The target is the DUF484 domain-containing protein from Aquaspirillaceae.

Target sequence: MTASEVAAYLEAHPEFFDQHSELLASVRVPHPQSDYAVPLVERQVLALRDKNRQLGAKMTQLIRFGERNDQIITRLHALSIRLVRTLDARDAVQTTLSSLERDFDITHAGLRLWGSGTDHDSLTDWHANDVRLPIIARNLTQPYAGPFAPDHIIDWFSRDPVMQSFGQVALRRDSGEAFGLLVLASLDSYRFTTDMETDYLANLGELLSAALMRTLSMH

Starting minibinder: MTPEEIIDKMSEEDQKVIRKALKELKRQIETYQDIHAGKMDPKDFLMLILYDYSDEGKEVAERIEEKFS

All structures and outcomes described here come from computational prediction, and none has been measured.

The first variant, D34E in helix 3 of the binder, is computed to be favorable. Both the aspartate and the glutamate lie against target F148, so the partner and the charge stay the same. The extra methylene may offer the aromatic ring more nonpolar surface while letting the carboxylate reach solvent. The E34 design becomes the baseline.

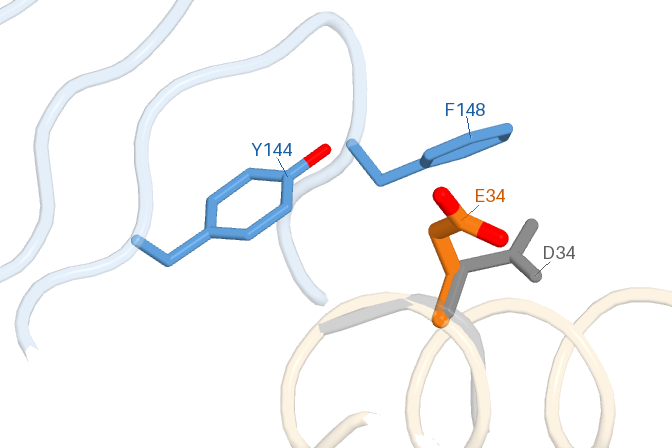
D34E beside target Y144 and F148, with the old side chain in gray, the new one in orange and target residues in blue. Here and below, any dashes link polar atoms that lie close in one sampled model; a bond that most other predictions lack is treated as absent in the text.

I64L, in helix 5, leaves predicted affinity essentially unchanged. Neither side chain makes lasting contact with the target, and exchanging similar hydrophobic residues away from the interface apparently matters little. The baseline keeps I64.

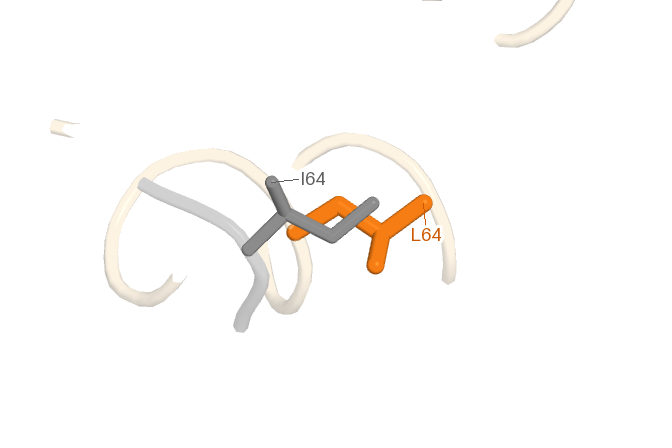
I64L, with no target residue near enough to be drawn.

T31I, in helix 3, is expected neither to help nor to hurt. The threonine rests against target A149, whereas the isoleucine leans on neighboring F148. This looks like an even trade of one nonpolar contact for another along the same target loop, and T31 stays.

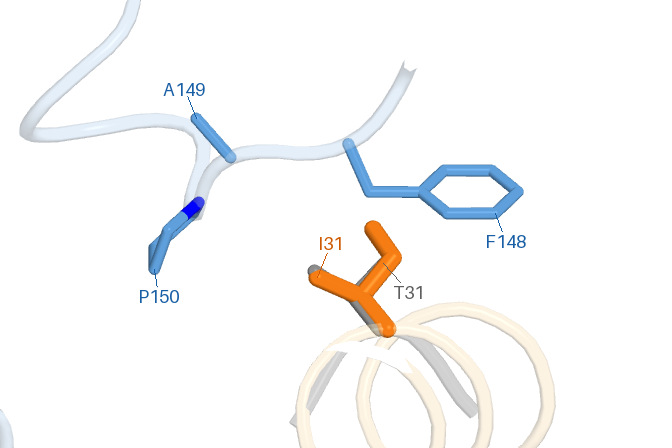
T31I with target F148, A149 and P150.

Combining E24R in helix 2, Y32W in helix 3 and L48M in helix 4 gives a large predicted loss. In the baseline, E24 sits near the like charge of target D151, Y32 covers target I136 and P150, and L48 lies across target R132, I135 and I136. The variant cannot be placed reliably on the target, so its contacts are unknown. An arginine near D151 is sensible on charge alone, but any benefit may be overwhelmed by reshaping the two side chains that meet I136. No single substitution can be blamed, and none is kept.

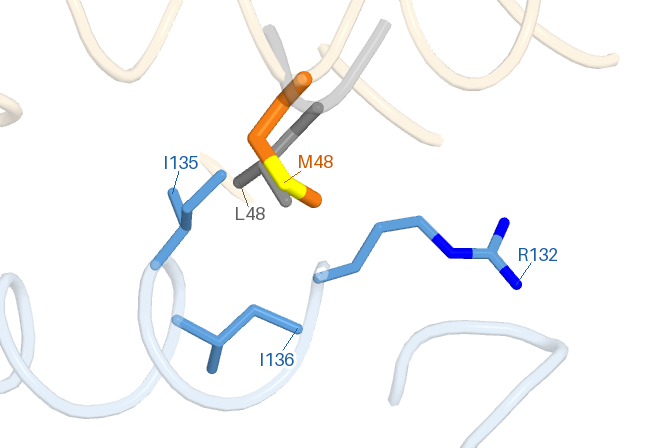
L48M with target R132, I135 and I136.

D41N, in the binder loop between helices 3 and 4, makes no appreciable difference to predicted binding. Residue 41 hydrogen bonds to target N139 through its backbone, and asparagine preserves that bond with a side chain of nearly the same shape. The negative charge seems dispensable, though the baseline retains D41.

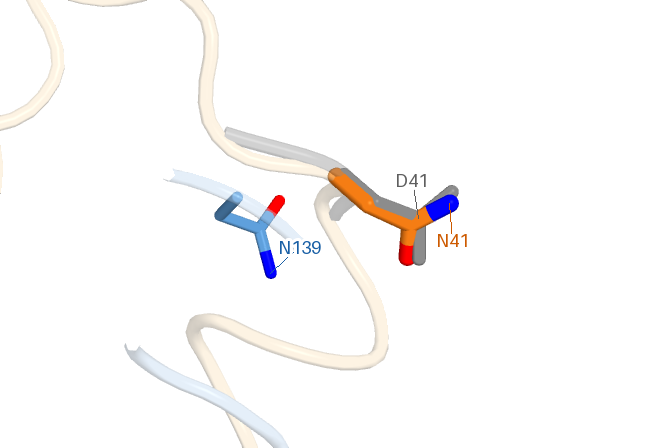
D41N next to target N139.

With R27Y and Y32Q in helix 3 and L48Y in helix 4, predicted affinity increases sharply. Y48 keeps the leucine's contacts with target R132 and I136 and reaches target H152, which it both touches and hydrogen bonds to. It gives up target I135, which binder M47 now covers. Q32 only grazes target I136 and P150, where the tyrosine sat firmly, and Y27 has no persistent partner in place of the arginine's salt bridge to target D151. Binder E24 is no longer close to D151, and binder I35 loses target A149.

The new hydrogen bond, the relief of charge repulsion and a less crowded position 32 are all plausible contributors, but this variant cannot separate them. All three substitutions enter the baseline.

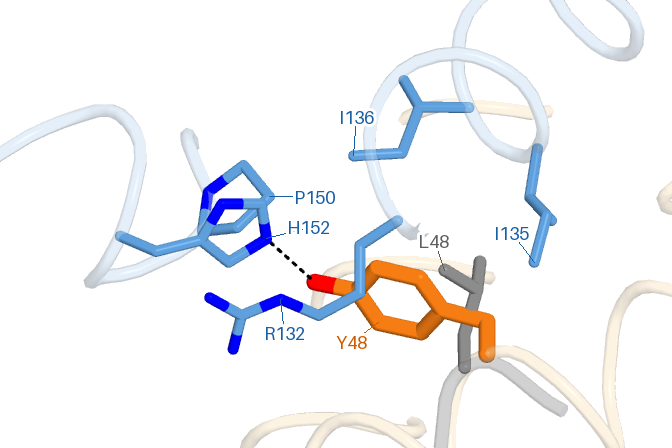
L48Y with target R132, I135, I136, P150 and H152.

Q32F, made together with D44N and D52E in helix 4, is computed to be strongly unfavorable. No dependable complex emerges, so only the old contacts offer clues. D44 forms a salt bridge with target R138, hydrogen bonds to target N139 and lies against target I135, while D52 pairs with target R132. Asparagine removes the charge from one bridge, glutamate lengthens the other, and phenylalanine returns a ring to position 32. Any of these could be costly, and the baseline stands.

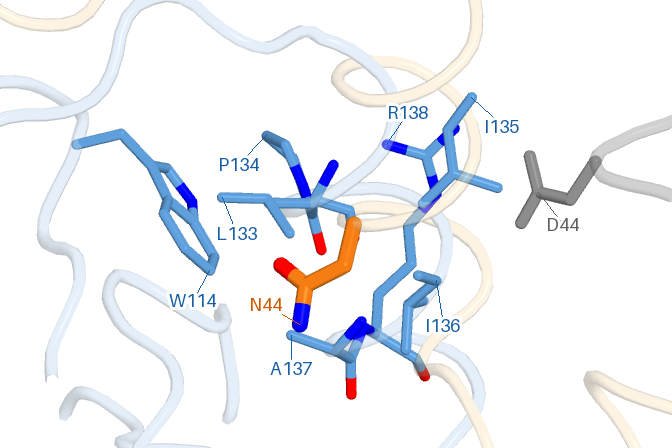
D44N, with the variant laid onto the earlier design's pose, near target residues including I135, I136 and R138.

E34Y on its own yields a much poorer predicted binder. The glutamate's contact with target F148 disappears, the tyrosine merely brushes target P150, and the binder shifts on the target. Binder I35 loses P150, and binder H36 exchanges its nonpolar contacts with target I136 and N139 for one with target Y144. A ring might seem a natural partner for F148, but it apparently cannot be accommodated without disturbing the rest of helix 3. E34 is retained.

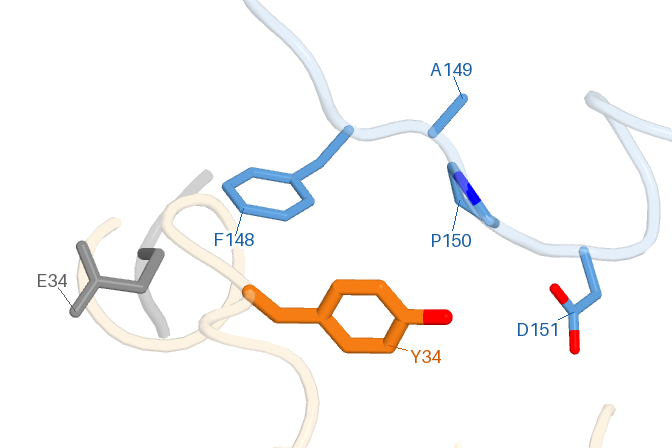
E34Y, with the old binder laid onto the new pose, beside target F148, A149, P150 and D151.

The reversion E34D is expected to hurt considerably. Aspartate still touches target F148, and the only other difference is that target I135 passes from binder M47 to binder Y48. These contacts hardly account for so large an effect. The direction does agree with the first variant, so glutamate is preferred in two backgrounds, perhaps for its reach or its greater helix propensity. It remains in the baseline.

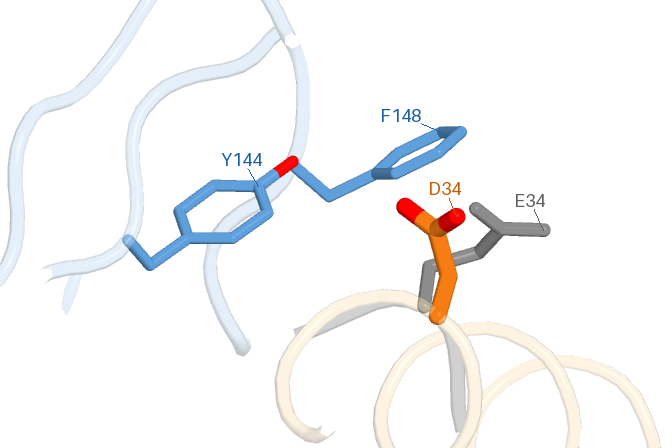
E34D with target Y144 and F148.

A steep predicted loss follows from H36P in helix 3, M40L in the loop and Y48T in helix 4. Baseline H36 lies against target I136, N139 and L140 and hydrogen bonds to the backbone of N139. M40 also touches N139, and Y48 spans target R132, I136 and H152. The variant's position on the target is too uncertain to read new contacts. Proline is likely to distort the helix and threonine is too short to fill the tyrosine's place, but their effects are not separable from that of M40L. All three are dropped.

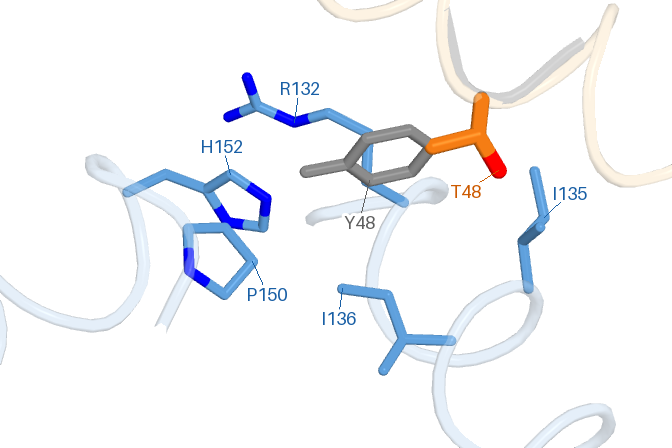
Y48T, with the variant laid onto the earlier design's pose, near target R132, I135, I136, P150 and H152.

D41A causes predicted affinity to decrease markedly. The backbone hydrogen bond to target N139 survives, and the one visible loss is binder M47's contact with target I135, which explains little. Since asparagine is tolerated here and alanine is not, the side chain may have a structural job. Aspartate and asparagine are both good at capping the start of a helix, and either could steady helix 4 in a way alanine cannot. D41 stays.

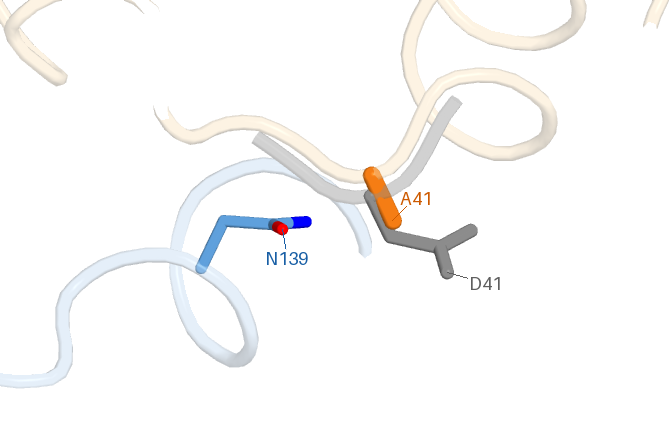
D41A next to target N139.

The variant carrying T31I, Q32E and Y48F is a far poorer predicted binder. I31 settles against target F148, where the threonine only skimmed that loop, and binder I35 regains target A149. E32 keeps a faint contact with target P150 but none with I136. F48 retains target R132, I136 and H152 and adds P150, although it lacks the hydroxyl needed to bond to H152.

Added nonpolar contact is evidently not enough. T31I was neutral in an earlier background, so suspicion falls more on the other two: a new negative charge near the loop bearing target D151, or a ring left without its polar anchor. Neither is tested alone, and the baseline is unchanged.

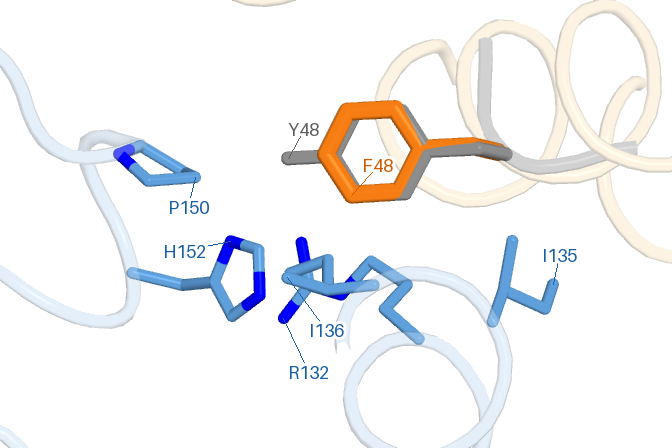
Y48F with target R132, I135, I136, P150 and H152.

Y27R and E30I in helix 3, together with Y48L, produce a predicted gain. R27 restores the salt bridge to target D151. L48 returns to target R132, I135 and I136, giving up the hydrogen bond to H152. Position 30 has no regular contact with the target as either glutamate or isoleucine, so any effect there is probably indirect. Elsewhere, binder T31 and I35 come to rest on target A149, binder H36 loses target I136, and binder K43 moves near the like charge of target R138. This variant becomes the baseline.

Two of its substitutions restore starting residues, so Y27 and Y48 are not needed for a good prediction. That points to Y32Q as a possible source of the earlier gain, although E30I prevents a clean comparison.

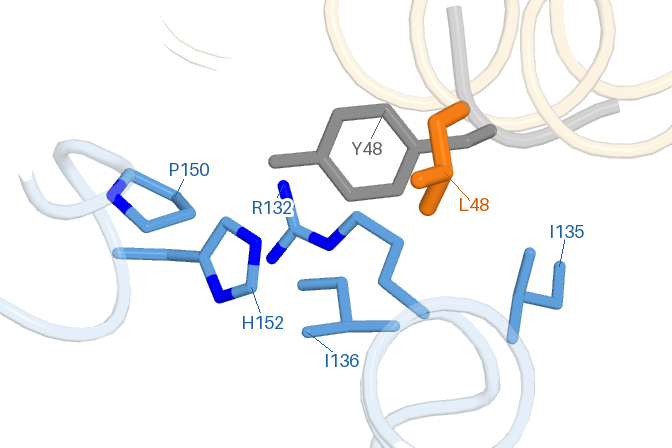
Y48L with target R132, I135, I136, P150 and H152.

M40I is computed to be neutral. Methionine and isoleucine both lie against target N139, suggesting that this loop position accepts nonpolar side chains of different shapes. M40 is kept.

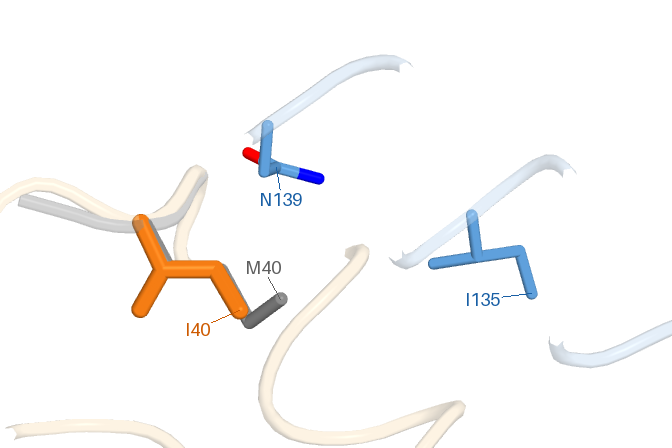
M40I with target I135 and N139.

Predicted affinity also holds about level with H36F. The histidine hydrogen bonds to the backbone of target N139 and touches N139 and L140. Phenylalanine cannot make that bond, but it keeps both contacts and adds target I136, so the extra hydrophobic burial may offset the lost polar interaction. The baseline continues with H36.

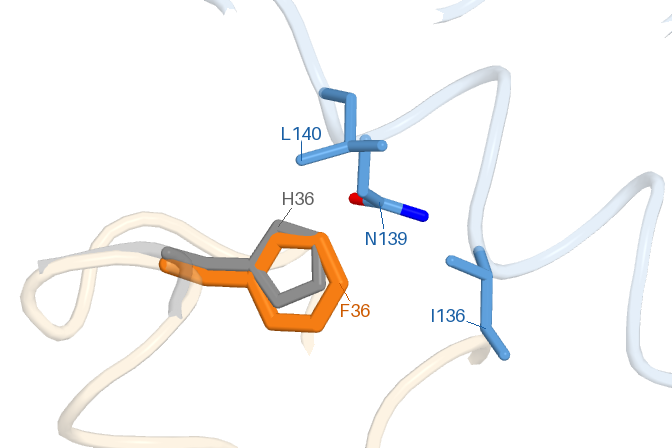
H36F with target I136, N139 and L140.

D44W is expected to hurt severely, and the model finds no convincing placement for the variant. The aspartate fits against target I135 while pairing with target R138 and hydrogen bonding to N139. Tryptophan removes the carboxylate and puts a large ring into that polar site. This lone substitution shows that position 44 is sensitive, though not whether charge or size matters more. D44 is retained.

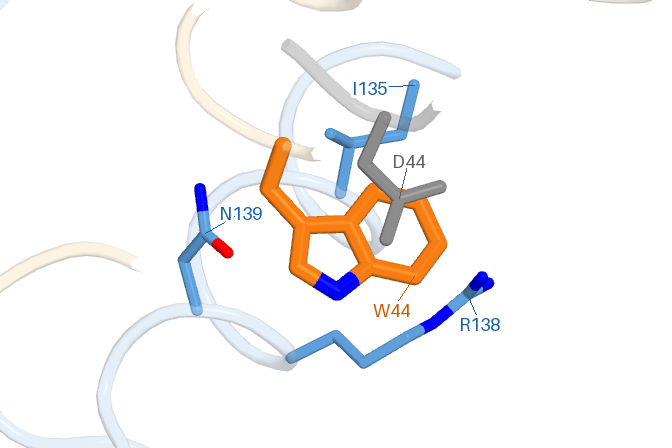
D44W with target I135, R138 and N139.

E34F in helix 3, with K43W and D52W in helix 4, is computed to be highly unfavorable. The bound arrangement becomes too uncertain to interpret. Replacing K43 removes a positive charge near target R138, but the variant also gives up the glutamate that rests on target F148 and the aspartate that pairs with target R132. The result for E34Y makes a ring at 34 suspect, without clearing either tryptophan. None is carried forward.

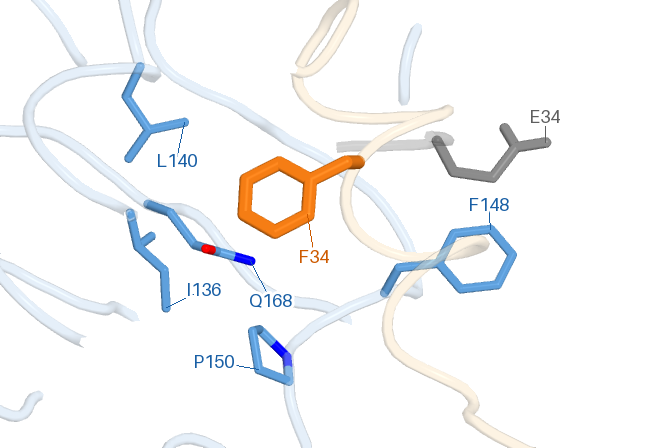
E34F, with the variant laid onto the earlier design's pose, near target I136, L140, F148, P150 and Q168.

Predicted affinity decreases greatly with I35A, D44Y and D52F, again without a trustworthy model of the complex. Baseline I35, in helix 3, nestles among target Y144, F148, A149 and P150, and alanine would leave much of that space empty. The two aromatic residues remove the carboxylates that meet target R138 and R132. The outcome is consistent with D44W, but the share of each substitution is unknown, and the baseline is kept.

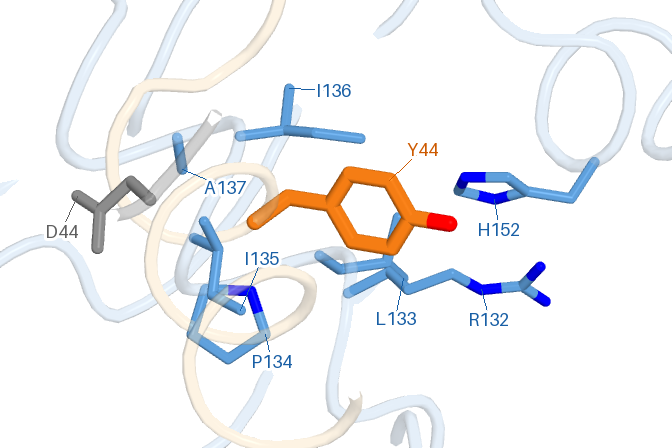
D44Y, with the variant laid onto the earlier design's pose, near target residues including R132, I135, I136 and H152.

The best design overall is the one produced by Y27R, E30I and Y48L. It differs from the starting sequence by E30I, Y32Q and D34E, has a confidently modelled interface, and is a far better predicted binder than the start.

Final minibinder: MTPEEIIDKMSEEDQKVIRKALKELKRQIITQQEIHAGKMDPKDFLMLILYDYSDEGKEVAERIEEKFS

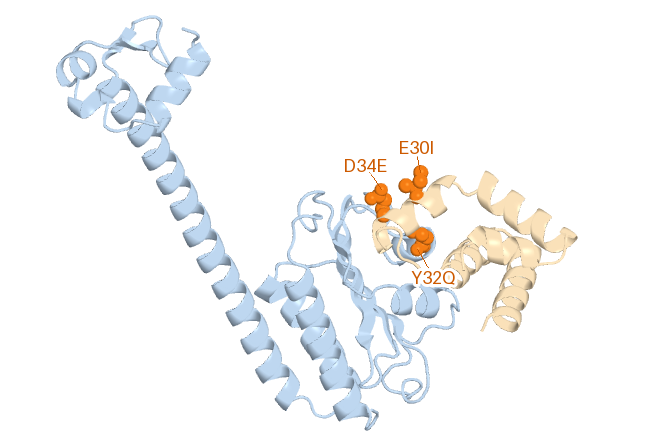
The final complex, with the target in pale blue, the binder in pale orange and the side chains that differ from the start as orange spheres.

Against this target, the predictions favor a binder that covers two neighboring surfaces. Binder helix 3 meets target Y144 and the F148 to P150 loop, with hydrophobic I35 at the center and T31 and E34 alongside. Glutamate at 34 is the best-supported preference, beating both aspartate and tyrosine in single substitutions. Position 36 accepts histidine or phenylalanine against target N139 and L140. Glutamine at 32 accompanies the best designs, though its contribution is never isolated.

Binder helix 4 lays M47, L48 and Y51 along the target stretch from V131 to I136. Position 48 is compatible with leucine, or with a tyrosine that bonds to target H152. Complementary charges flank the nonpolar contacts: binder D44 with target R138, D52 with R132, and R27 with D151, the last of which one good design does without. In the binder loop, the predictions favor aspartate or asparagine at 41 and accept methionine or isoleucine at 40.

They argue against aromatic residues at 34 or 44, aspartate at 34 and alanine at 41. Shrinking I35, replacing D52, and putting proline at 36 or tryptophan, phenylalanine or glutamate at 32 also look risky, but that evidence comes only from combined substitutions.